# A nanobody against a bacterial DUF5615 protein

The starting design was a nanobody (VHH) that had no reliable modelled position on its target, a bacterial DUF5615 domain-containing protein. All structures and outcomes described here were predicted by computer, and none was measured in an experiment.

Target sequence: MKLLFDQNLSRKLVIRLADVLPGSSHVQLHGLTEADDSEIWEFAKAQNFCIVTQDADFAERSRLYGAPPKVIWLRCGNAPTTTVERILRAGVEIIQQFIDSTLLDCLELY

Starting design: EVQLVESGGGLVQPGGSLRLSCAASRFTDSTALMYWVRQAPGKGLEWVSEINRSGGTTKYPDSVKGRFTISRDNAKNTLYLQMNSLRPEDTAVYYCAALNEDREDGSETARYYRGQGTLVTVSS

Computed backbone of the complex, before any changes:
Amino acid sequence: MKLLFDQNLSRKLVIRLADVLPGSSHVQLHGLTEADDSEIWEFAKAQNFCIVTQDADFAERSRLYGAPPKVIWLRCGNAPTTTVERILRAGVEIIQQFIDSTLLDCLELY
Amino acid sequence: EVQLVESGGGLVQPGGSLRLSCAASRFTDSTALMYWVRQAPGKGLEWVSEINRSGGTTKYPDSVKGRFTISRDNAKNTLYLQMNSLRPEDTAVYYCAALNEDREDGSETARYYRGQGTLVTVSS
């Protein structure tokens, strides 16, 4: 399963995390920069992406509709890209377990 | 929210030992897994160890297997990392982490918390 970073996260994360999270992408790389949450949701579902976001909107959709798609909600506030990279890199094993889970729809990273 | 505070870092010579502690401010019944991760200067974060809720299952990468031992005391809400035979490449900031799986309220959400870290320096 592959990660899809929303527009509030830097596209640089795709390259910076390629060693541990290969195949991850960003909404800009799929022409979704101007897309609403519903469009991004349906794209992630159709393409088997896990959405990575900093805000509550996709997490609330996950609570209402369940996976697919799975959602990773970064609870770091307004953090710089280097901090976001550190959180994701530290959580690679947890992310792998979450992606493989049949029971979990949303992972919050603090 | 769970707060995690690491301690026990410091300067140690190669071949020495240190014991790290992580105190949880609020340890819930849903805290299933706990972890140590580390970040060496100028490098990315590396997973170091994992322990399940009971303490019965522990996991280590090859880089530390046989030298590091994770343990937990659920009565004291404390996680430990015993580090033996330390090497200069073990120099890093060590972070404690916890995974809460809160399915009792009908939520299919896991929450992953990380502390602020403690510095371990291994140098002659």

Residues are numbered sequentially along each chain, without an antibody numbering scheme. Every edit was made in the binder, and each candidate was compared with the working design, meaning the best one so far.

## Around the binder's three loops

The first candidate combined Y35M in CDR1 with Y112A in CDR3, replacing two aromatic rings with a flexible chain and a methyl group. Neither tyrosine had contacts that could be assigned. Grafting these edits onto the working design loosened its predicted grip on the target. The candidate also lacked a reliable pose, so contacts could not explain the loss, and both tyrosines stayed.

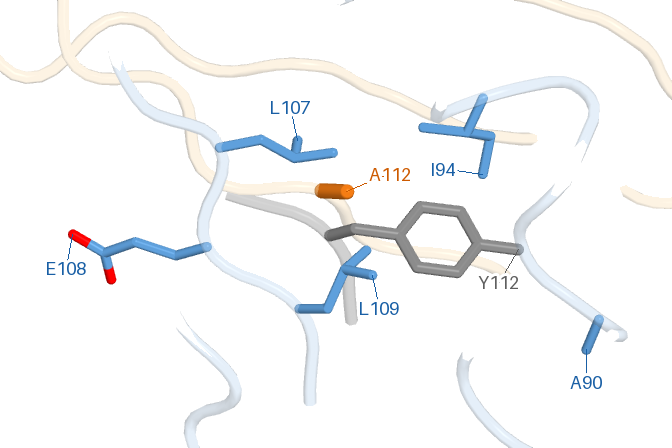
Y112A near target I94 and L109, with the old side chain gray, the new one orange and target residues blue. Only one of the repeated predictions is pictured each time, with dashes for its possible hydrogen bonds; the text goes by what most predictions agree on, which may be fewer bonds.

Y113F removed the hydroxyl from another CDR3 tyrosine whose partners were unknown. With this edit adopted, the target was expected to be held about equally tightly. The placement remained uncertain, so the result said little about the hydroxyl's role. Y113 was retained.

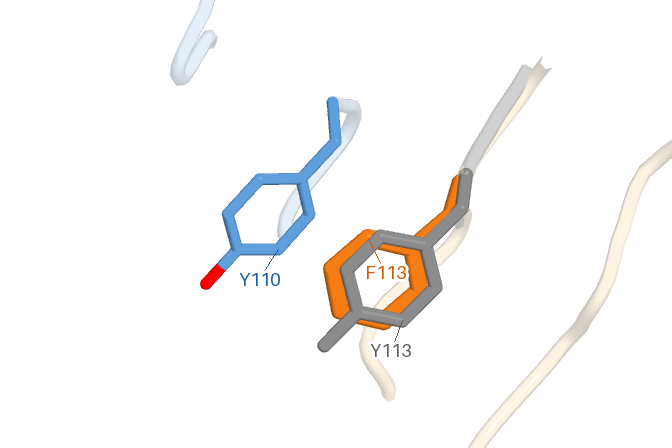
Y113F beside target Y110.

E50L exchanged a CDR2 acid, likewise without assignable contacts, for a hydrophobic residue. Compared with the working design, it produced looser predicted binding. No dependable pose emerged to suggest why, and the edit was dropped.

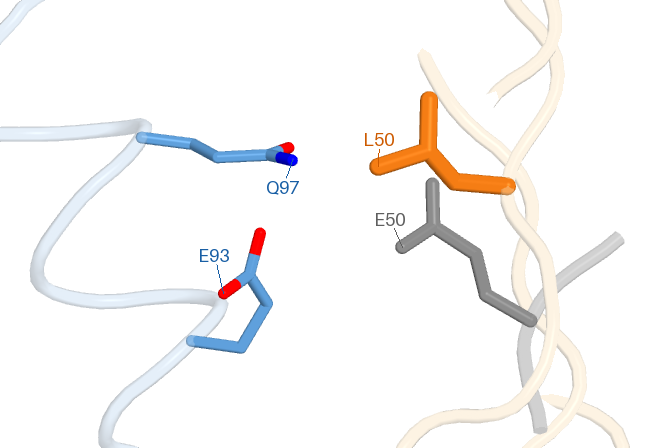
E50L with target E93 and Q97.

E104V and S107F made CDR3 more hydrophobic at two positions with no established partners. This variant was modelled as the stronger binder and became the working design. It took up a defined pose, with binder F107 resting against target S62, R63, D105 and C106, while V104 made no consistent contact. The new ring may have helped anchor the loop, although removing the acid could also have contributed.

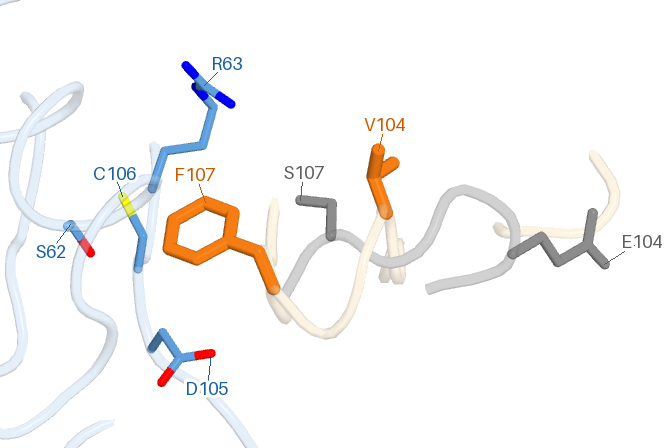
S107F and E104V with target S62, R63, D105 and C106.

## Along the target's strand edge

In this pose, CDR3 ran alongside the target strand spanning C106 to L109, with the backbones hydrogen-bonded much as in a β-sheet. Such pairing fixes the direction in which each side chain points.

Y35W and A110F enlarged two binder residues. Y35 had touched target I94, while A110 had lain against target L104 and shared backbone hydrogen bonds with C106 and E108. Adding the pair to the working design greatly loosened its computed grip. The defined pose disappeared, perhaps because one or both larger rings crowded the interface, and neither edit was kept.

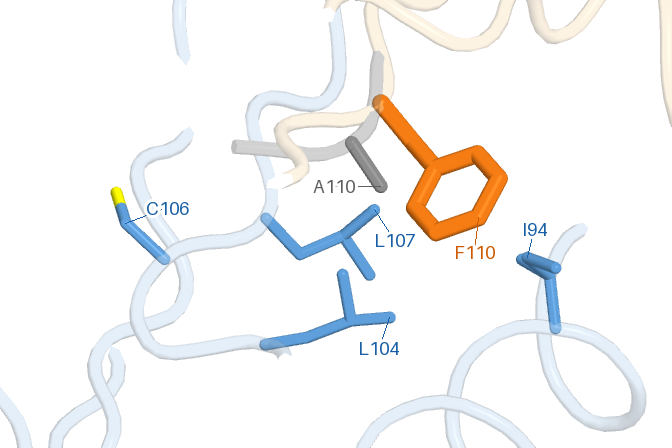
A110F among target I94, L104, C106 and L107.

The next candidate carried Y35D, R111H and Y112F. Binder Y35 had met target I94, and R111 had leaned on target E108 and Y110, forming a salt bridge with the glutamate. Binder Y112 had covered target I94 and L109 while pairing with the backbone of E108 and Y110. With these edits, the target was predicted to be held far more weakly. The candidate had no reliable placement and was discarded. Losing the salt bridge or putting an acid beside isoleucine could each have been costly.

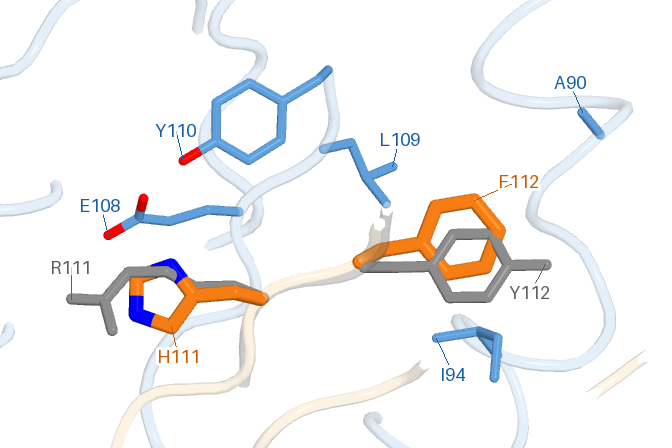
Y112F and R111H with target I94, E108, L109 and Y110.

F107R and Y112D put charges in place of two rings, the first of which had contacted target S62, R63, D105 and C106, and the second I94 and L109. Against the working design, they produced much looser modelled binding and were not retained. The pose became uncertain. Aspartate seemed a poor match for a hydrophobic patch, but this comparison could not separate the two edits.

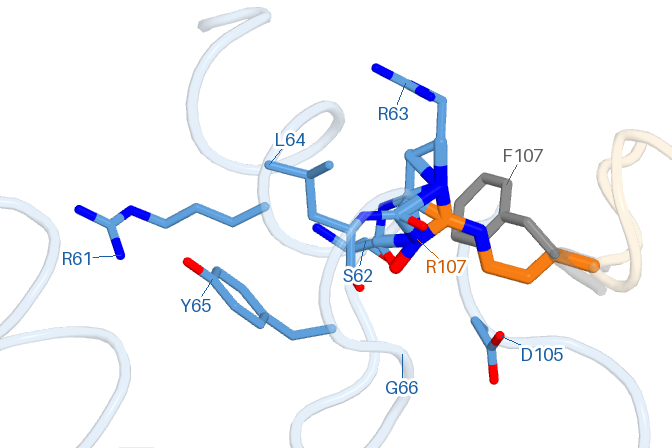
F107R beside the target stretch from R61 to G66 and target D105.

F107Q and R111N substituted neutral amides for the ring beside target R63 and the arginine paired with target E108. The resulting variant was predicted to be much the weaker binder and was set aside. It could not be placed with confidence. Asparagine lacks arginine's reach and charge, so the missing salt bridge was one plausible cause.

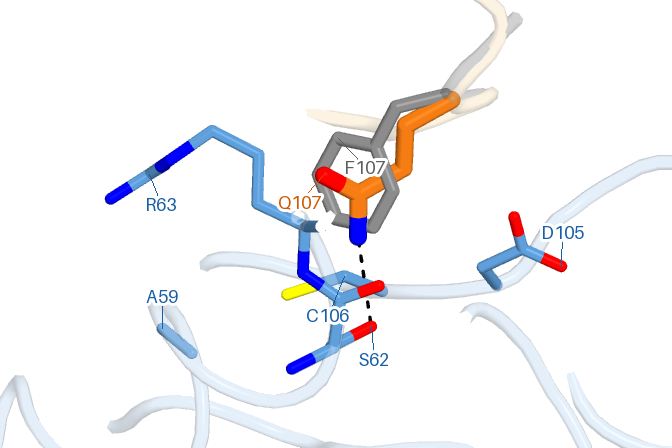
F107Q with target S62, R63, D105 and C106.

F107N and Y112I replaced the ring near target S62 and R63 with a small amide, and the ring over target I94 and L109 with a branched hydrocarbon. Grafting them onto the working design sharply weakened its predicted grip, and both were dropped. Again no clear pose formed. The shorter side chains may have covered too little surface, though their separate effects were unknown.

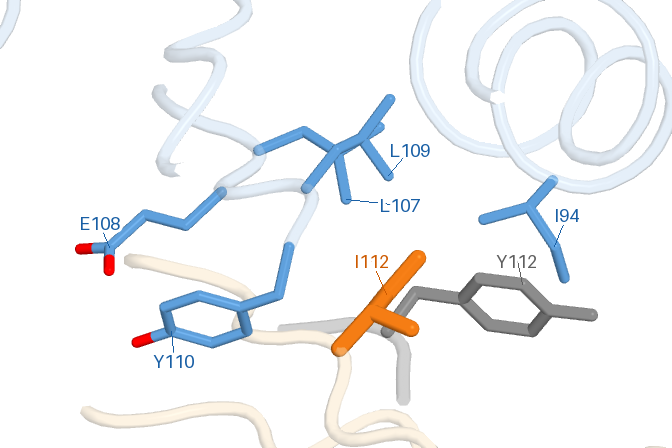
Y112I near target I94, L107 and L109.

## Beside the target's loops

E108N replaced a binder glutamate that had touched target L103 and L104 and used its backbone to hydrogen-bond with D105 and C106. With this edit adopted, the target was expected to be held more tightly, so it entered the working design. N108 preserved those contacts and added a hydrogen bond to the backbone of target L103. That bond probably helped, as may the removal of a negative charge near target D105.

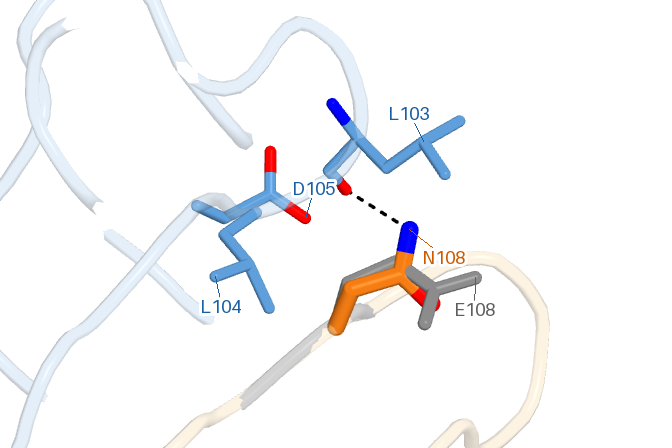
E108N against target L103, L104 and D105.

F107R was then paired with T109I. Binder F107 had sat against target S62, R63, D105 and C106, and T109 against target C106 and E108. Compared with the working design, the pair produced tighter predicted binding and was carried forward.

Binder R107 hydrogen-bonded to the backbone of target R63 and L64 and lay against R63, Y65, G66 and D105. I109 kept the threonine's partners, while binder N108 stopped packing against target L103. Arginine plausibly suited the exposed carbonyls at the end of the target helix, and isoleucine generally favors strands, but neither could be credited alone. The result also pointed toward Y112D as the likelier liability in the earlier pairing with F107R.

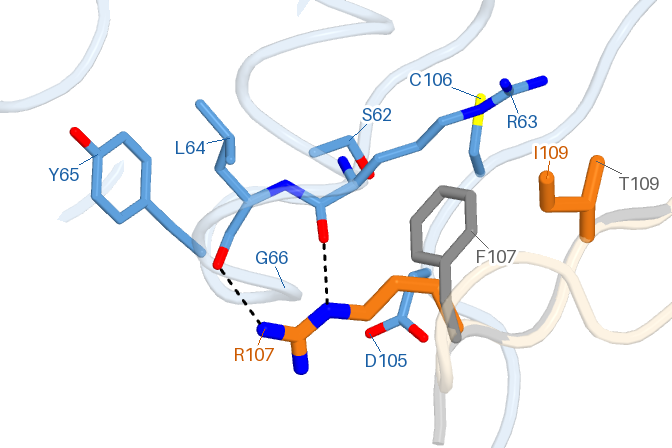
F107R and T109I with target S62 to G66, D105 and C106.

## The patch around target I94 and L109

R107F and Y112R moved the positive charge along CDR3. Binder R107 had bonded to the target's helix end, and Y112 had covered target I94 and L109. This variant was computed to be neither clearly stronger nor weaker, and the working design stood.

The pose, however, was different. F107 now touched target I94 and L107, while R112 lay against target R63 and G66, bonded to the backbone of L64 and used its own backbone to bond with D105. The same two target sites had again received a ring and an arginine, suggesting that each favored that chemistry whichever binder position supplied it.

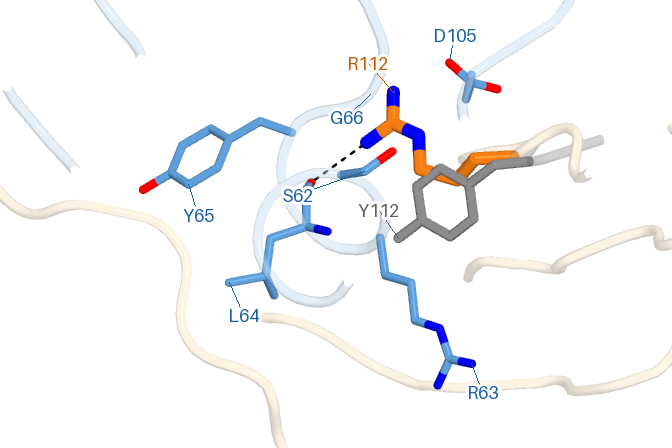
Y112R with target R63, L64, G66 and D105, with the old binder laid onto the new pose.

N108R and Y112L changed the asparagine bonded to target L103 and the tyrosine over target I94 and L109. Introducing both greatly loosened the predicted grip, and neither was kept. R108 touched target L103 and L104 but lost the hydrogen bonds to L103 and C106. L112 retained the tyrosine's partners, and binder W47 gained a contact with target E93. Frayed pairing at position 108, a poorer fit by leucine, or both might have accounted for the decline.

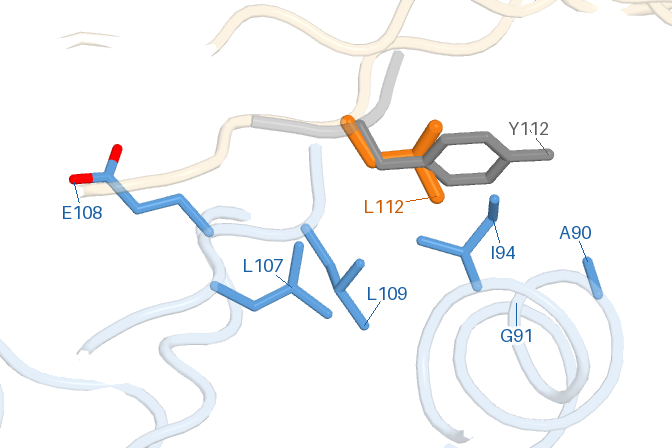
Y112L with target A90, I94, L107 and L109.

Y112D was next made alone, replacing that same ring over target I94 and L109 with a short acid. With it in place, the target was predicted to be held far more weakly, so tyrosine stayed. D112 kept the backbone pairing and the contact with target L109 but no longer reached I94. Binder W47 met target E93, and binder R114 was no longer close to the like-charged target R86, yet neither change compensated. Backbone pairing apparently could not make up for putting a charge where a ring had covered hydrophobic surface.

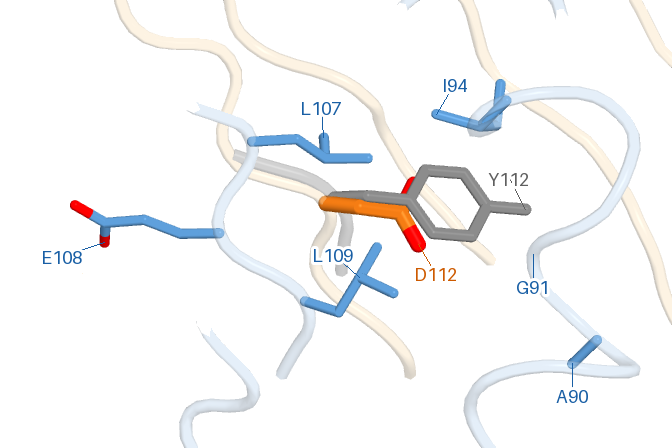
Y112D with target A90, I94, L107 and L109.

## The middle of the paired segment

R107T, A110K and R111H came together. The old residues had engaged the target's helix end, L104 and E108, respectively. Relative to the working design, these edits produced far looser computed binding and were discarded. No trustworthy pose remained. Shortening either arginine could have removed polar contacts, and lysine may have been ill suited to the hydrophobic surroundings of target L104.

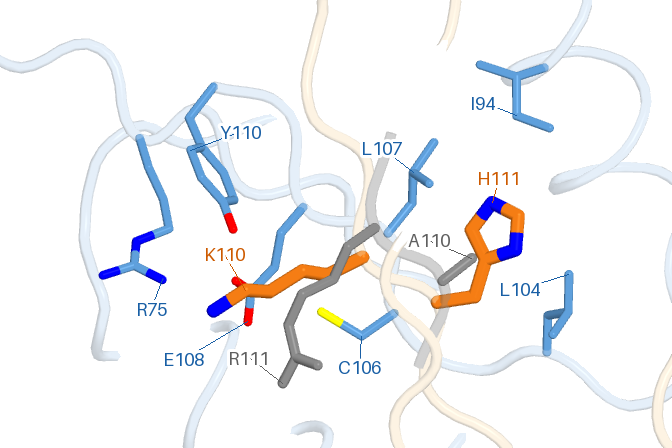
A110K and R111H with target L104, L107, E108 and Y110.

Another candidate combined D29I, N108H and A110L. Binder D29, in CDR1, had made no consistent target contact, N108 had bonded to the backbone of target L103, and A110 had touched target L104. This variant was predicted to be the stronger binder, and all three edits joined the working design.

H108 rested against target L103 and L104, giving up the side-chain hydrogen bond but keeping its backbone bonds. L110 also stayed paired and reached target L107 as well as L104. I29 had no steady partner, and binder Y35 lost its contact with target I94. Fuller hydrophobic packing by leucine was an appealing explanation, though no candidate isolated it.

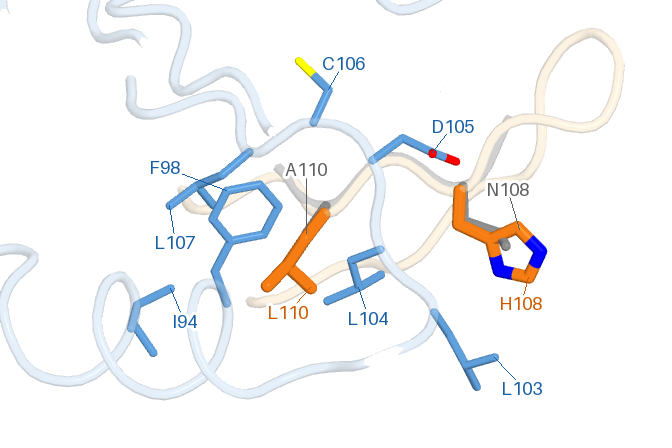
N108H and A110L with target I94, F98 and L103 to L107.

I109E and R111S altered the isoleucine lying on target C106 and E108 and the arginine contacting target E108 and Y110. Grafting them onto the working design severely loosened its modelled grip, so they were dropped. The binder no longer had a dependable position. Adding an acid while removing a base probably left this face of CDR3 poorly matched to the negative target E108.

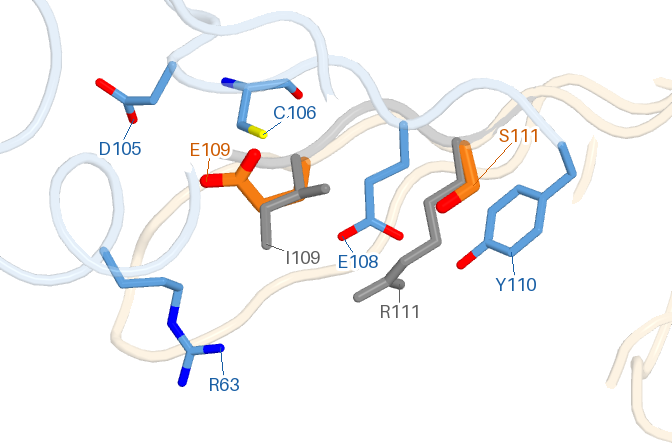
I109E and R111S near target C106, E108 and Y110, with the variant laid onto the earlier design's pose.

H108W and R111S enlarged the ring beside target L103 and L104 and removed the salt-bridge partner of target E108. With both adopted, the target was expected to be held far more weakly, and the working design was unchanged. This candidate also lacked a reliable pose. Loss of R111 was a recurring suspect, although tryptophan's bulk could have contributed.

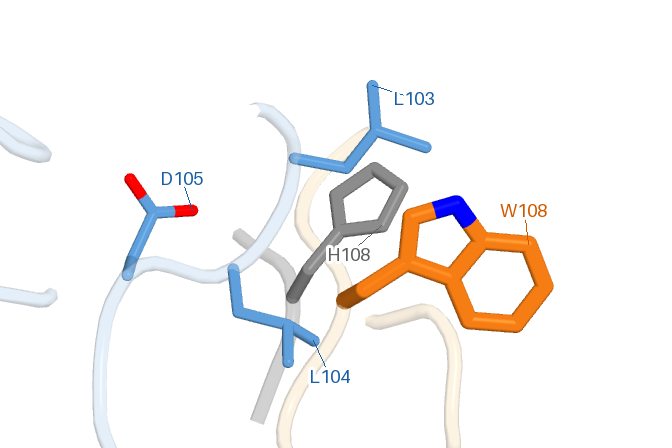
H108W near target L103, L104 and D105, with the variant laid onto the earlier design's pose.

## The whole interface

The best design overall: EVQLVESGGGLVQPGGSLRLSCAASRFTISTALMYWVRQAPGKGLEWVSEINRSGGTTKYPDSVKGRFTISRDNAKNTLYLQMNSLRPEDTAVYYCAALNEDRVDGRHILRYYRGQGTLVTVSS

It differed from the start by D29I, E104V, S107R, E108H, T109I and A110L, and was predicted to bind far better, with a confidently modelled interface. Binder residues 107 to 112 formed the core. Around them, binder V104 touched target R63, and binder D105 formed a salt bridge with the same arginine. Binder L45, L99 and Y113 rested on target A90, I94 and Y110, respectively. Binder R114 remained near target R86, a potentially repulsive pairing.

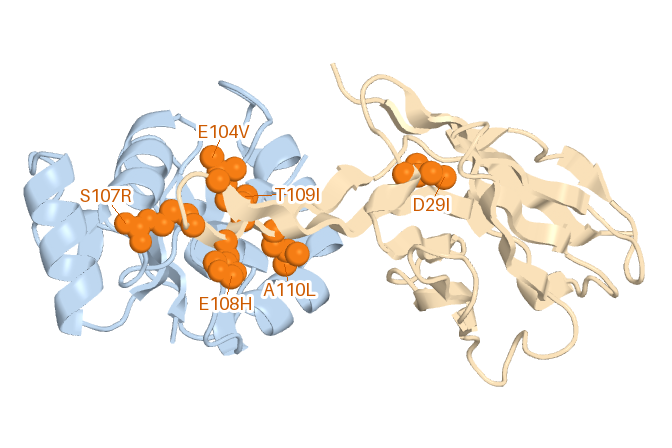
The final complex, with the target pale blue, the binder pale orange and side chains that differ from the start as orange spheres.

## What this target wants from a binder

The predictions favored a CDR3 that paired its backbone with target D105 to Y110 and matched the chemistry on either side. At binder position 107, they favored arginine reaching the helix end, with phenylalanine also workable. At 108, asparagine improved on glutamate, and histidine served in the best design. Isoleucine at 109 and leucine at 110 supplied hydrophobic packing, although both arrived alongside other edits. The favored pattern continued with R111 against target E108 and Y112 over target I94 and L109.

The clearest thing to avoid was aspartate at binder position 112, which sharply weakened predicted binding by itself. E50L was also unfavorable alone, though only tested before a pose had emerged. Every candidate that replaced R111 fared far worse, but each carried other edits too. With the same caution, the predictions argued against replacing Y35, and against arginine or tryptophan at 108, an acid at 109, and lysine or phenylalanine at 110.